The target is a bacterial cytidine deaminase.

Target sequence: MLEAARAALENAYSPYSSIRVAAAVLTGSGQIYAGCNIENSSYSLTICAERSCLFHALVHGEREFKAMAIITDSEQVTSPCGACRQVLAEFAPQMPIIFANPQGERLFSVDQLLPAQFTLQK

Starting nanobody, numbered sequentially along the chain: QVQLQESGGGLVQAGGSLRLSCAGSGRTSGISIMAWFRQAPGKEREFVSSIFISDDVTVYRDSVKGRFTIARDNAANAVYLQMNSLKPEDTAVYYCAAAVKYEPENYWGQGTQVTVSS

Co-folded model of the target and the binder:
Amino acid sequence: MLEAARAALENAYSPYSSIRVAAAVLTGSGQIYAGCNIENSSYSLTICAERSCLFHALVHGEREFKAMAIITDSEQVTSPCGACRQVLAEFAPQMPIIFANPQGERLFSVDQLLPAQFTLQK
Amino acid sequence: QVQLQESGGGLVQAGGSLRLSCAGSGRTSGISIMAWFRQAPGKEREFVSSIFISDDVTVYRDSVKGRFTIARDNAANAVYLQMNSLKPEDTAVYYCAAAVKYEPENYWGQGTQVTVSS
């Protein structure tokens, strides 16, 4: 999982921030899917590594997620952004996240990062 | 409100084994993940292994997969790390950690030293 995220880091597209982020998710079927940040000159269209990773797995029909590794080359990035927290919580609210930056590795759970998640009661 | 205490560290020759234990006490009902981290002298703290409390799903750092096994005792709120085929690069202080639902900060033990001699 960490190795897959590290490999995907090479493919990050970050000409505007120079910050590379990659992620890899281990699914319930035992598969690993990776993603990386893909920046856009219209910044609101940027796709973060966590979302590209999760969407990669979802397109292959995966719906159970066991863990995610996130790797960045930036010391200033210490946790997932708020938009990514909400997207991850939609599908895997209790999933462990291993977050690595140049200062070290950290552990989060998705529900630790996003208390009182927005939901629509069905 | 959660206290964590590690034990089981020590000196061992390369190729040897150790078993670390972490006992949790206090308000443990909200713990969602128990984990092991390690920090070697002059290096950053790094993830080693974790176990998900609800279903015992385990995750391992790639460099320890197949050599280390994390497991827990549901009745004791304890977790242990079986370390086999130890290498000198496994030398570190090993920390137990707990993530608690909806709390932004993790809880940490004081650490236990593991030294692997060549």
């Amino acid at each position: 999982m960490l190795e897959a995220a590290r490999a995907a880091l090479e493919n990050a597209y970050s000409p505007y921030s120079s910050i590379r982020v990659a992620a890899a998710v281990l699914t319930g079927s035992g598969q690993i899917y990776a993603g990386c940040n893909i920046e856009n000159s219209s910044y609101s269209l940027t796709i973060c590594a966590e979302r590209s990773c999760l969407f990669h797995a979802l397109v292959h029909g995966e719906r159970e997620f066991k863990a995610m590794a996130i790797i960045t080359d930036s010391e200033q990035v210490t946790s997932p952004c708020g938009a990514c927290r909400q997207v991850l919580a939609e599908f895997a609210p209790q999933m462990p996240i291993i977050f690595a930056n140049p200062q070290g590795e950290r552990l989060f759970s998705v529900d630790q990062l996003l208390p009182a998640q927005f939901t629509l009661q069905k | 409100q959660v206290q964590l205490q590690e034990s089981g560290g020590g000196l061992v020759q390369a190729g040897g084994s150790l078993r670390l234990s972490c006992a949790g006490s206090g308000r443990t009902s909200g713990i969602s993940i128990m984990a092991w981290f390690r920090q070697a002298p002059g290096k950053e703290r790094e993830f080693v292994s974790s176990i998900f409390i609800s279903d015992d799903v385990t995750v391992y750092r790639d460099s320890v997969k197949g050599r280390f096994t994390i497991a827990r005792d549901n009745a004791a709120n304890a977790v242990y790390l079986q370390m086999n085929s130890l290498k000198p690069e496994d030398t570190a202080v090993y920390y137990c950690a707990a993530a608690v639902k909806y709390e932004p900060e993790n809880y940490w033990g004081q650490g236990t030293q593991v030294t692997v001699s060549s």

All structures and binding effects described here are computed, and none has been measured.

## Mutant 1: Pro104Ile

Pro104, in the nanobody's CDR3, only grazes the target's Gln112. With isoleucine in its place, predicted affinity falls. The mutant has no reliable modelled pose, so its contacts cannot explain the loss. The starting design remains the incumbent, the best design so far.

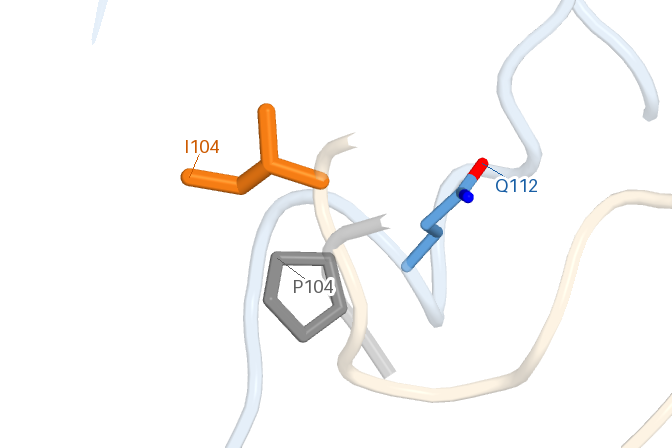
Pro104Ile near the target's Gln112, with the old side chain gray, the new one orange and target residues blue. Dashes in these pictures mark polar contacts in a single prediction; the text counts only contacts that most of the models share.

## Mutant 2: Tyr102Met

Tyr102 of CDR3 rests against the target's Asp111 and Pro115. Methionine here is predicted to weaken binding and is not kept. No dependable pose emerges, but aromatic rings often stack well on proline, and a flexible chain may be a poor substitute.

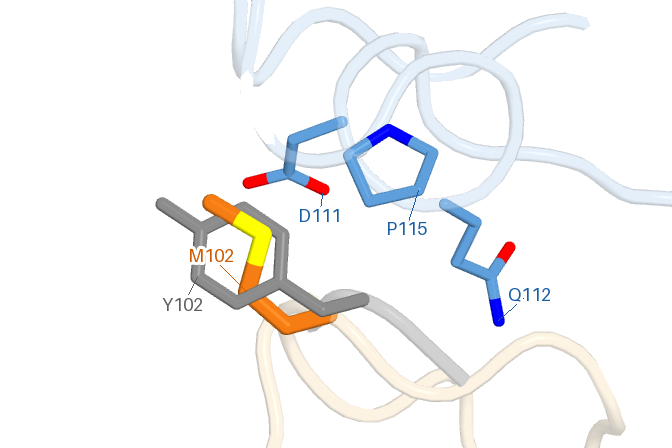
Tyr102Met beside the target's Asp111, Gln112 and Pro115.

## Mutant 3: Val59Phe

Val59, in CDR2, lightly touches the target's Met1, Ala67 and Ile98. The modelled interface deteriorates with phenylalanine, and valine stays. The ring may be too bulky for this space, although the mutant's placement is too uncertain to confirm a clash.

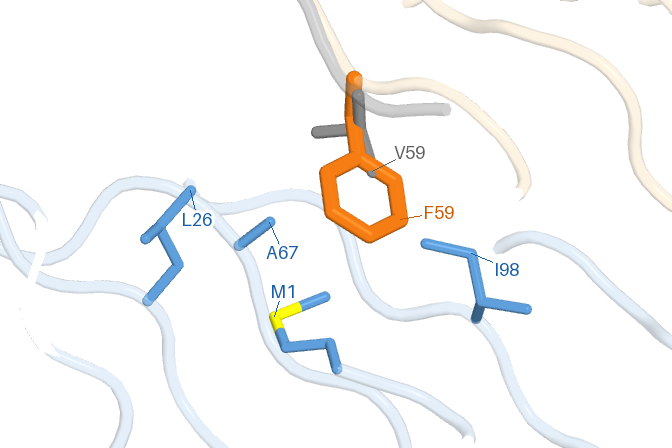
Val59Phe among the target's Met1, Leu26, Ala67 and Ile98.

## Mutant 4: Tyr102Leu

Leucine now replaces the tyrosine lying on the target's Asp111 and Pro115. This substitution is expected to reduce affinity and is dropped. Again the pose is unresolved. Taken with methionine, the result suggests that hydrophobicity alone cannot replace tyrosine's flat ring or its hydroxyl.

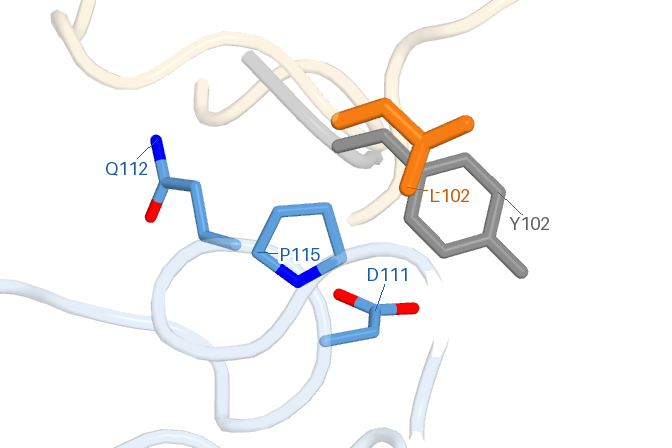
Tyr102Leu with Asp111, Gln112 and Pro115 of the target.

## Mutant 5: Asn106Thr

Asn106 of CDR3 hydrogen-bonds to the target's Gln112 and to the backbone of its Leu107. Predicted affinity falls with threonine, so the incumbent stands. No trustworthy pose is available, but a short hydroxyl side chain probably cannot reproduce the reach and bonding pattern of an amide.

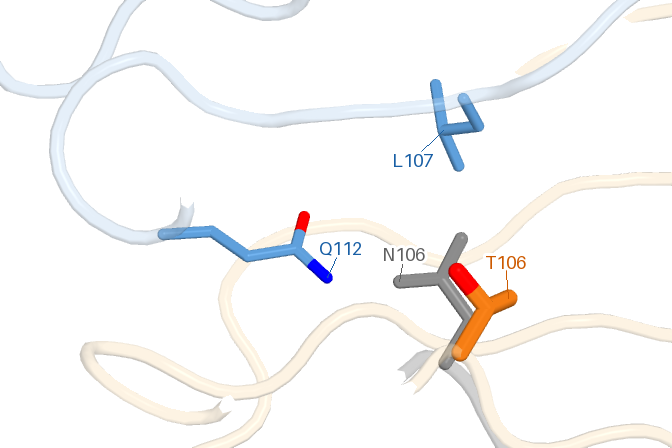
Asn106Thr next to the target's Leu107 and Gln112.

## Mutant 6: Phe52Ile

Phe52, in CDR2, lies against the target's Gln94 and Pro96. Isoleucine is predicted to strengthen binding greatly, and this mutant becomes the incumbent.

Ile52 touches the same residues, but contacts shift elsewhere. The nanobody's Ser54 gains a hydrogen bond to the target's Gln94, Val59 settles against Ala67, and Tyr102 forms a backbone-to-backbone hydrogen bond with Asp111. Meanwhile, framework Phe47 stops packing against the target's Glu105, and Asp62 loses its packing and hydrogen bond with the target's Glu3. The smaller side chain plausibly lets CDR2 seat better while preserving hydrophobic contact.

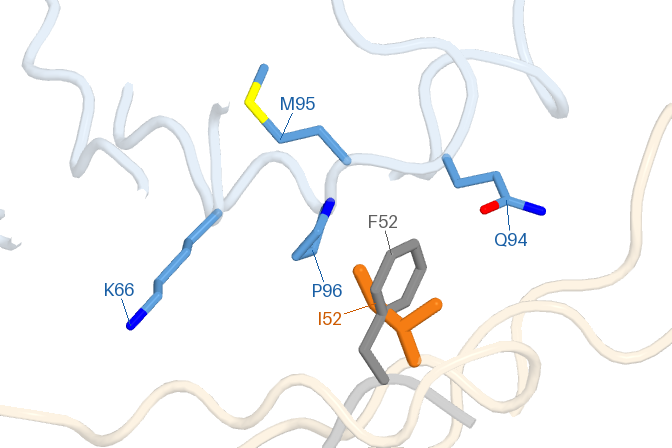
Phe52Ile facing the target's Lys66, Gln94, Met95 and Pro96.

## Mutant 7: Ala99Pro

Ala99 of CDR3 makes only faint contact with the target's Leu107, Ser109 and Gln112. Proline leaves predicted affinity about the same and is not adopted. It packs against Leu107 and Ser109, but the backbone bond between the nanobody's Tyr102 and the target's Asp111 disappears. The gain and loss may offset each other.

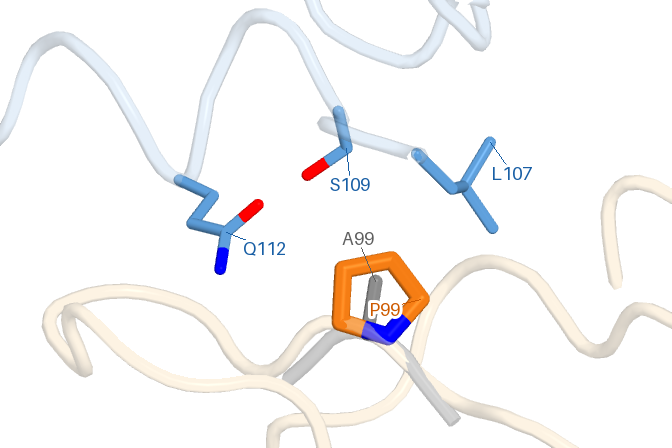
Ala99Pro alongside the target's Leu107, Ser109 and Gln112.

## Mutant 8: Glu105Lys

The nanobody's Glu105, in CDR3, just brushes the target's Gln112. Reversing its charge with lysine has little effect on predicted binding, and the incumbent stays. Lysine makes the same marginal contact, suggesting that charge matters little here.

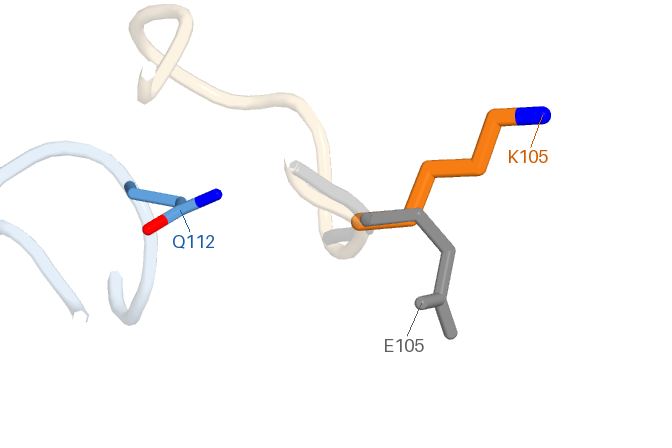
The nanobody's Glu105Lys substitution near the target's Gln112.

## Mutant 9: Glu105Asn

The same glutamate, at the fringe of the target's Gln112, becomes a shorter, neutral asparagine. The modelled interface is essentially unchanged, so glutamate is retained. Asparagine also scarcely reaches Gln112. With negative, positive and neutral residues faring alike, this position appears peripheral.

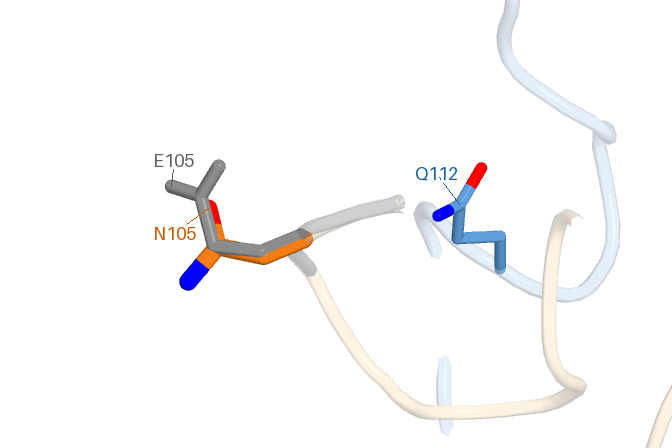
The nanobody's Glu105Asn substitution with the target's Gln112.

## Mutant 10: Lys101Pro

Lys101 of CDR3 leans on the target's Asp111. With proline, predicted affinity holds steady, and the substitution is set aside. Proline maintains the contact, while the nanobody's Asp62 picks up a hydrogen bond to the backbone of the target's Met1. Despite the neighboring acid, lysine's charge seems dispensable.

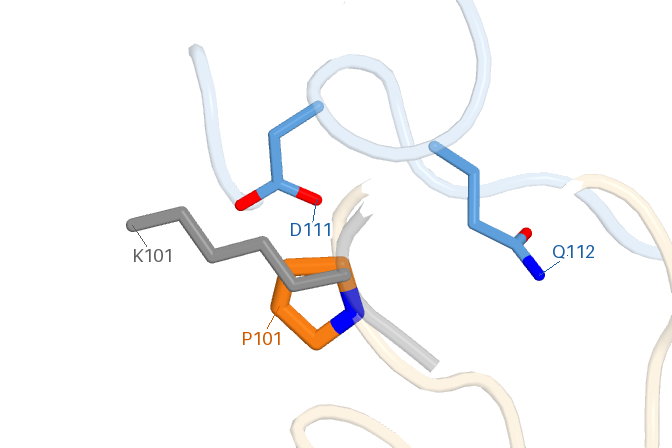
Lys101Pro beside the target's Asp111 and Gln112.

## Mutant 11: Ala99Val

Valine replaces the alanine that skims the target's Leu107, Ser109 and Gln112. Predicted affinity rises, and the new incumbent carries Phe52Ile + Ala99Val.

Val99 packs against Leu107 and Gln112, probably filling space that alanine leaves open. As with proline, the backbone bond from the nanobody's Tyr102 to the target's Asp111 is lost. Valine's advantage may therefore lie in a branched shape that reaches Gln112, or in leaving the backbone less constrained.

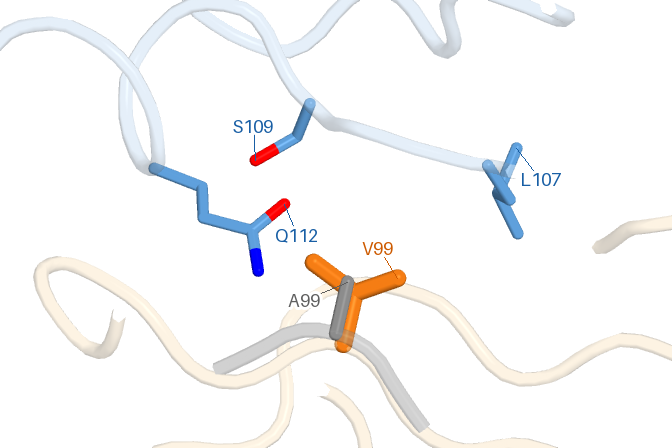
Ala99Val among the target's Leu107, Ser109 and Gln112.

## Mutant 12: Val59Pro

In the incumbent, Val59 sits against Ala67 on a target strand. Proline is predicted to weaken binding severely and is rejected. It still packs against Ala67, so the contacts do not explain the loss. Proline lacks a backbone NH and restricts chain geometry, which may distort this stretch of CDR2.

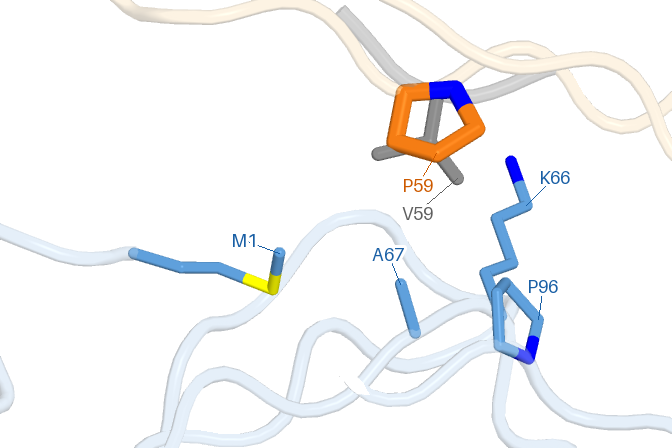
Val59Pro with the target's Met1, Lys66, Ala67 and Pro96.

## Mutant 13: Ile52Val

Ile52, which now packs only against the target's Pro96, is shortened to valine. Expected affinity hardly moves, and isoleucine stays. Valine preserves the Pro96 contact. Either compact, branched side chain apparently fits here, consistent with the original phenylalanine being oversized.

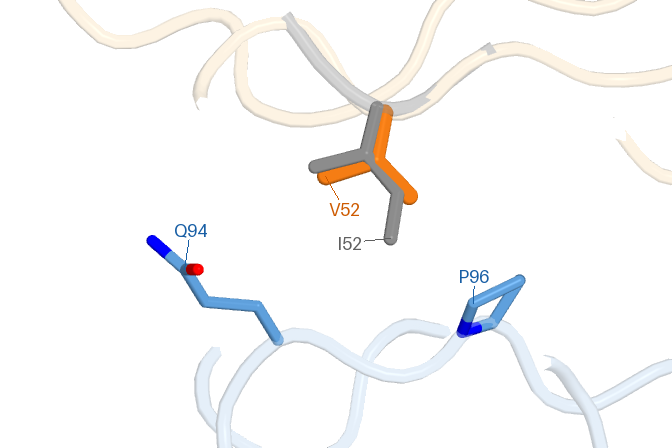
Ile52Val facing the target's Gln94 and Pro96.

## Mutant 14: Ser54Gly

Ser54 of CDR2 hydrogen-bonds to Gln94 in a target loop. Glycine makes no appreciable difference to predicted binding and is not carried forward. It has no persistent target contact, so the serine's bond seems to be worth little, perhaps because water can satisfy the same groups.

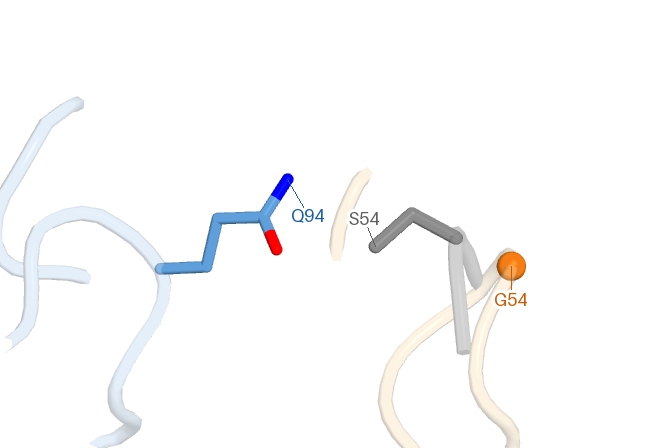
Ser54Gly near the target's Gln94.

## Mutant 15: Pro104Arg

Arginine takes the place of the proline that grazes the target's Gln112. The modelled interface neither improves nor deteriorates, leaving the incumbent in place. Arginine touches Gln112 just as lightly. Proline is thus not essential in this design. The earlier loss with isoleucine could reflect either that side chain or the different starting background.

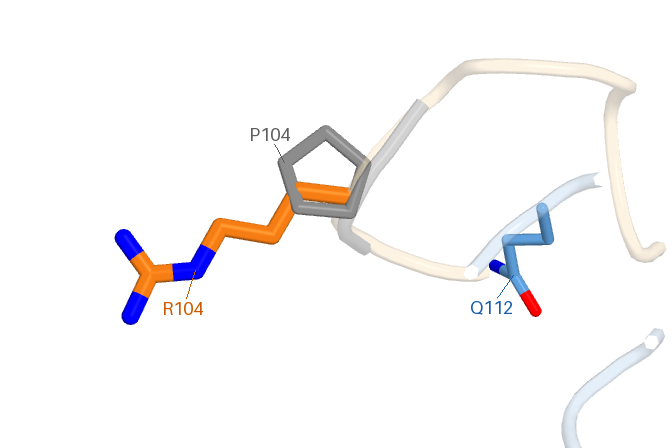
Pro104Arg next to the target's Gln112.

## Mutant 16: Ile33Ser

Ile33, in CDR1, packs against the target's Pro96 and Ser109. Predicted affinity falls sharply with serine, and the mutant is discarded. Serine makes no lasting contact with the target. Trading a hydrophobic side chain for a small polar one probably leaves a gap over the target's strands.

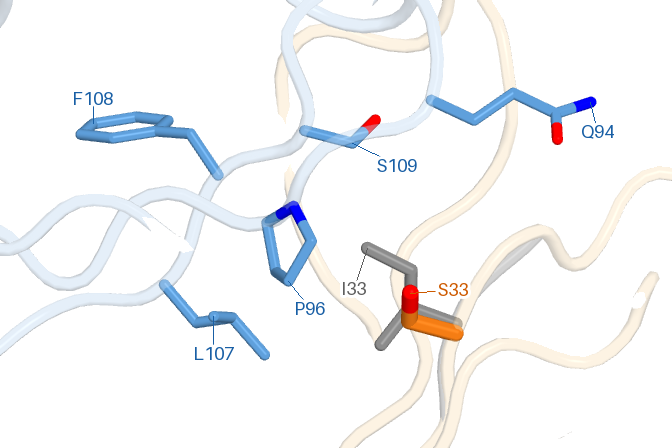
Ile33Ser with the target's Gln94, Pro96, Leu107, Phe108 and Ser109.

## Mutant 17: Asn106Pro

Proline replaces the asparagine that hydrogen-bonds to the target's Leu107 backbone and Gln112. The substitution is expected to reduce affinity greatly and is not kept. Pro106 loses those bonds and barely reaches Gln112. A new salt bridge between the nanobody's Glu105 and the target's Arg106 does not compensate. Together with threonine, this points to a need for the amide, though proline may also distort the loop.

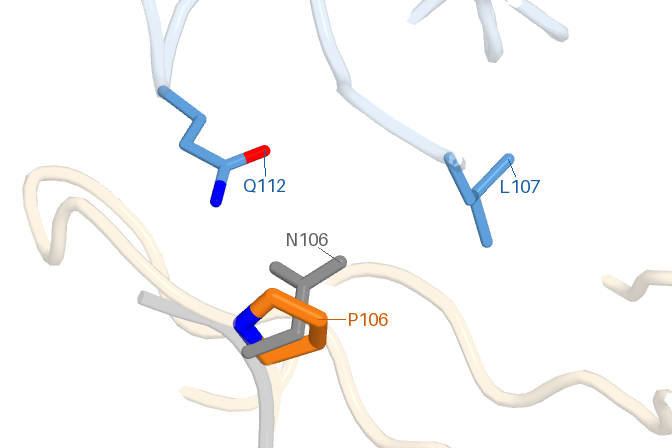
Asn106Pro beside the target's Leu107 and Gln112.

## Mutant 18: Lys101Arg

In the current incumbent, Lys101 only brushes the target's Asp111. With arginine, predicted affinity stays level, and lysine is retained. Arginine's contact is equally faint, with no salt bridge. As proline also suggested, this position seems to contribute little.

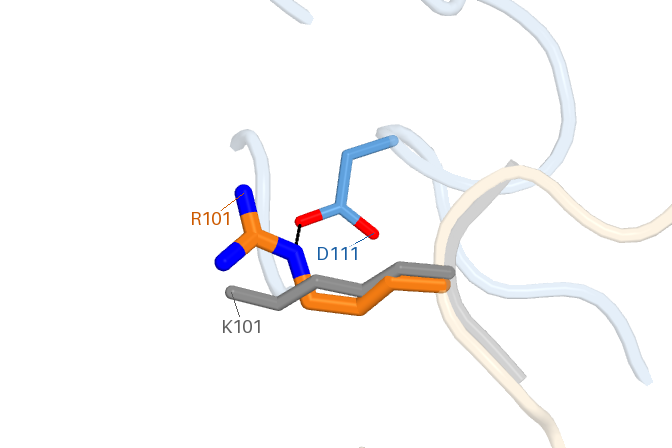
Lys101Arg near the target's Asp111.

## The resulting design

The best design overall is mutant 11, Phe52Ile + Ala99Val. It is predicted to bind far more strongly than the starting nanobody, although its modelled interface carries only moderate confidence.

Final sequence: QVQLQESGGGLVQAGGSLRLSCAGSGRTSGISIMAWFRQAPGKEREFVSSIIISDDVTVYRDSVKGRFTIARDNAANAVYLQMNSLKPEDTAVYYCAAVVKYEPENYWGQGTQVTVSS

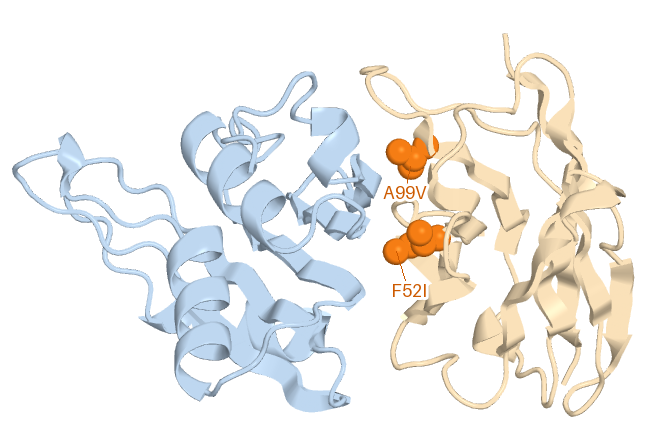
The final complex, with the target pale blue, the nanobody pale orange and the side chains that differ from the start as orange spheres.

## What the target wants from a binder

The predictions favor compact, branched hydrophobic side chains against the target's strands. These are isoleucine at nanobody position 33 and isoleucine or valine at 52, both on the target's Pro96, with valine at 59 on Ala67 and valine at 99 on Leu107 and the helical Gln112. In CDR3 they also favor tyrosine at 102, against the target's Asp111 and Pro115, and asparagine at 106, bonded to the Leu107 backbone and Gln112.

The framework supplies further modelled contacts that no substitution tests. Its Phe37, Glu44 and Phe47 cover the target's Ile98 and the stretch from Gln103 to Leu107. The target's Glu105 pairs with the backbone of the nanobody's Arg45 and forms a salt bridge with its Arg61.

Nanobody positions 54, 101 and 105 tolerate the substitutions tried without predicted gain, and 104 accepts arginine, though isoleucine there is unfavorable in the starting design. The predictions argue against phenylalanine at 52 or 59, proline at 59 or 106, threonine at 106, a small polar residue at 33, and aliphatic replacements for the tyrosine at 102.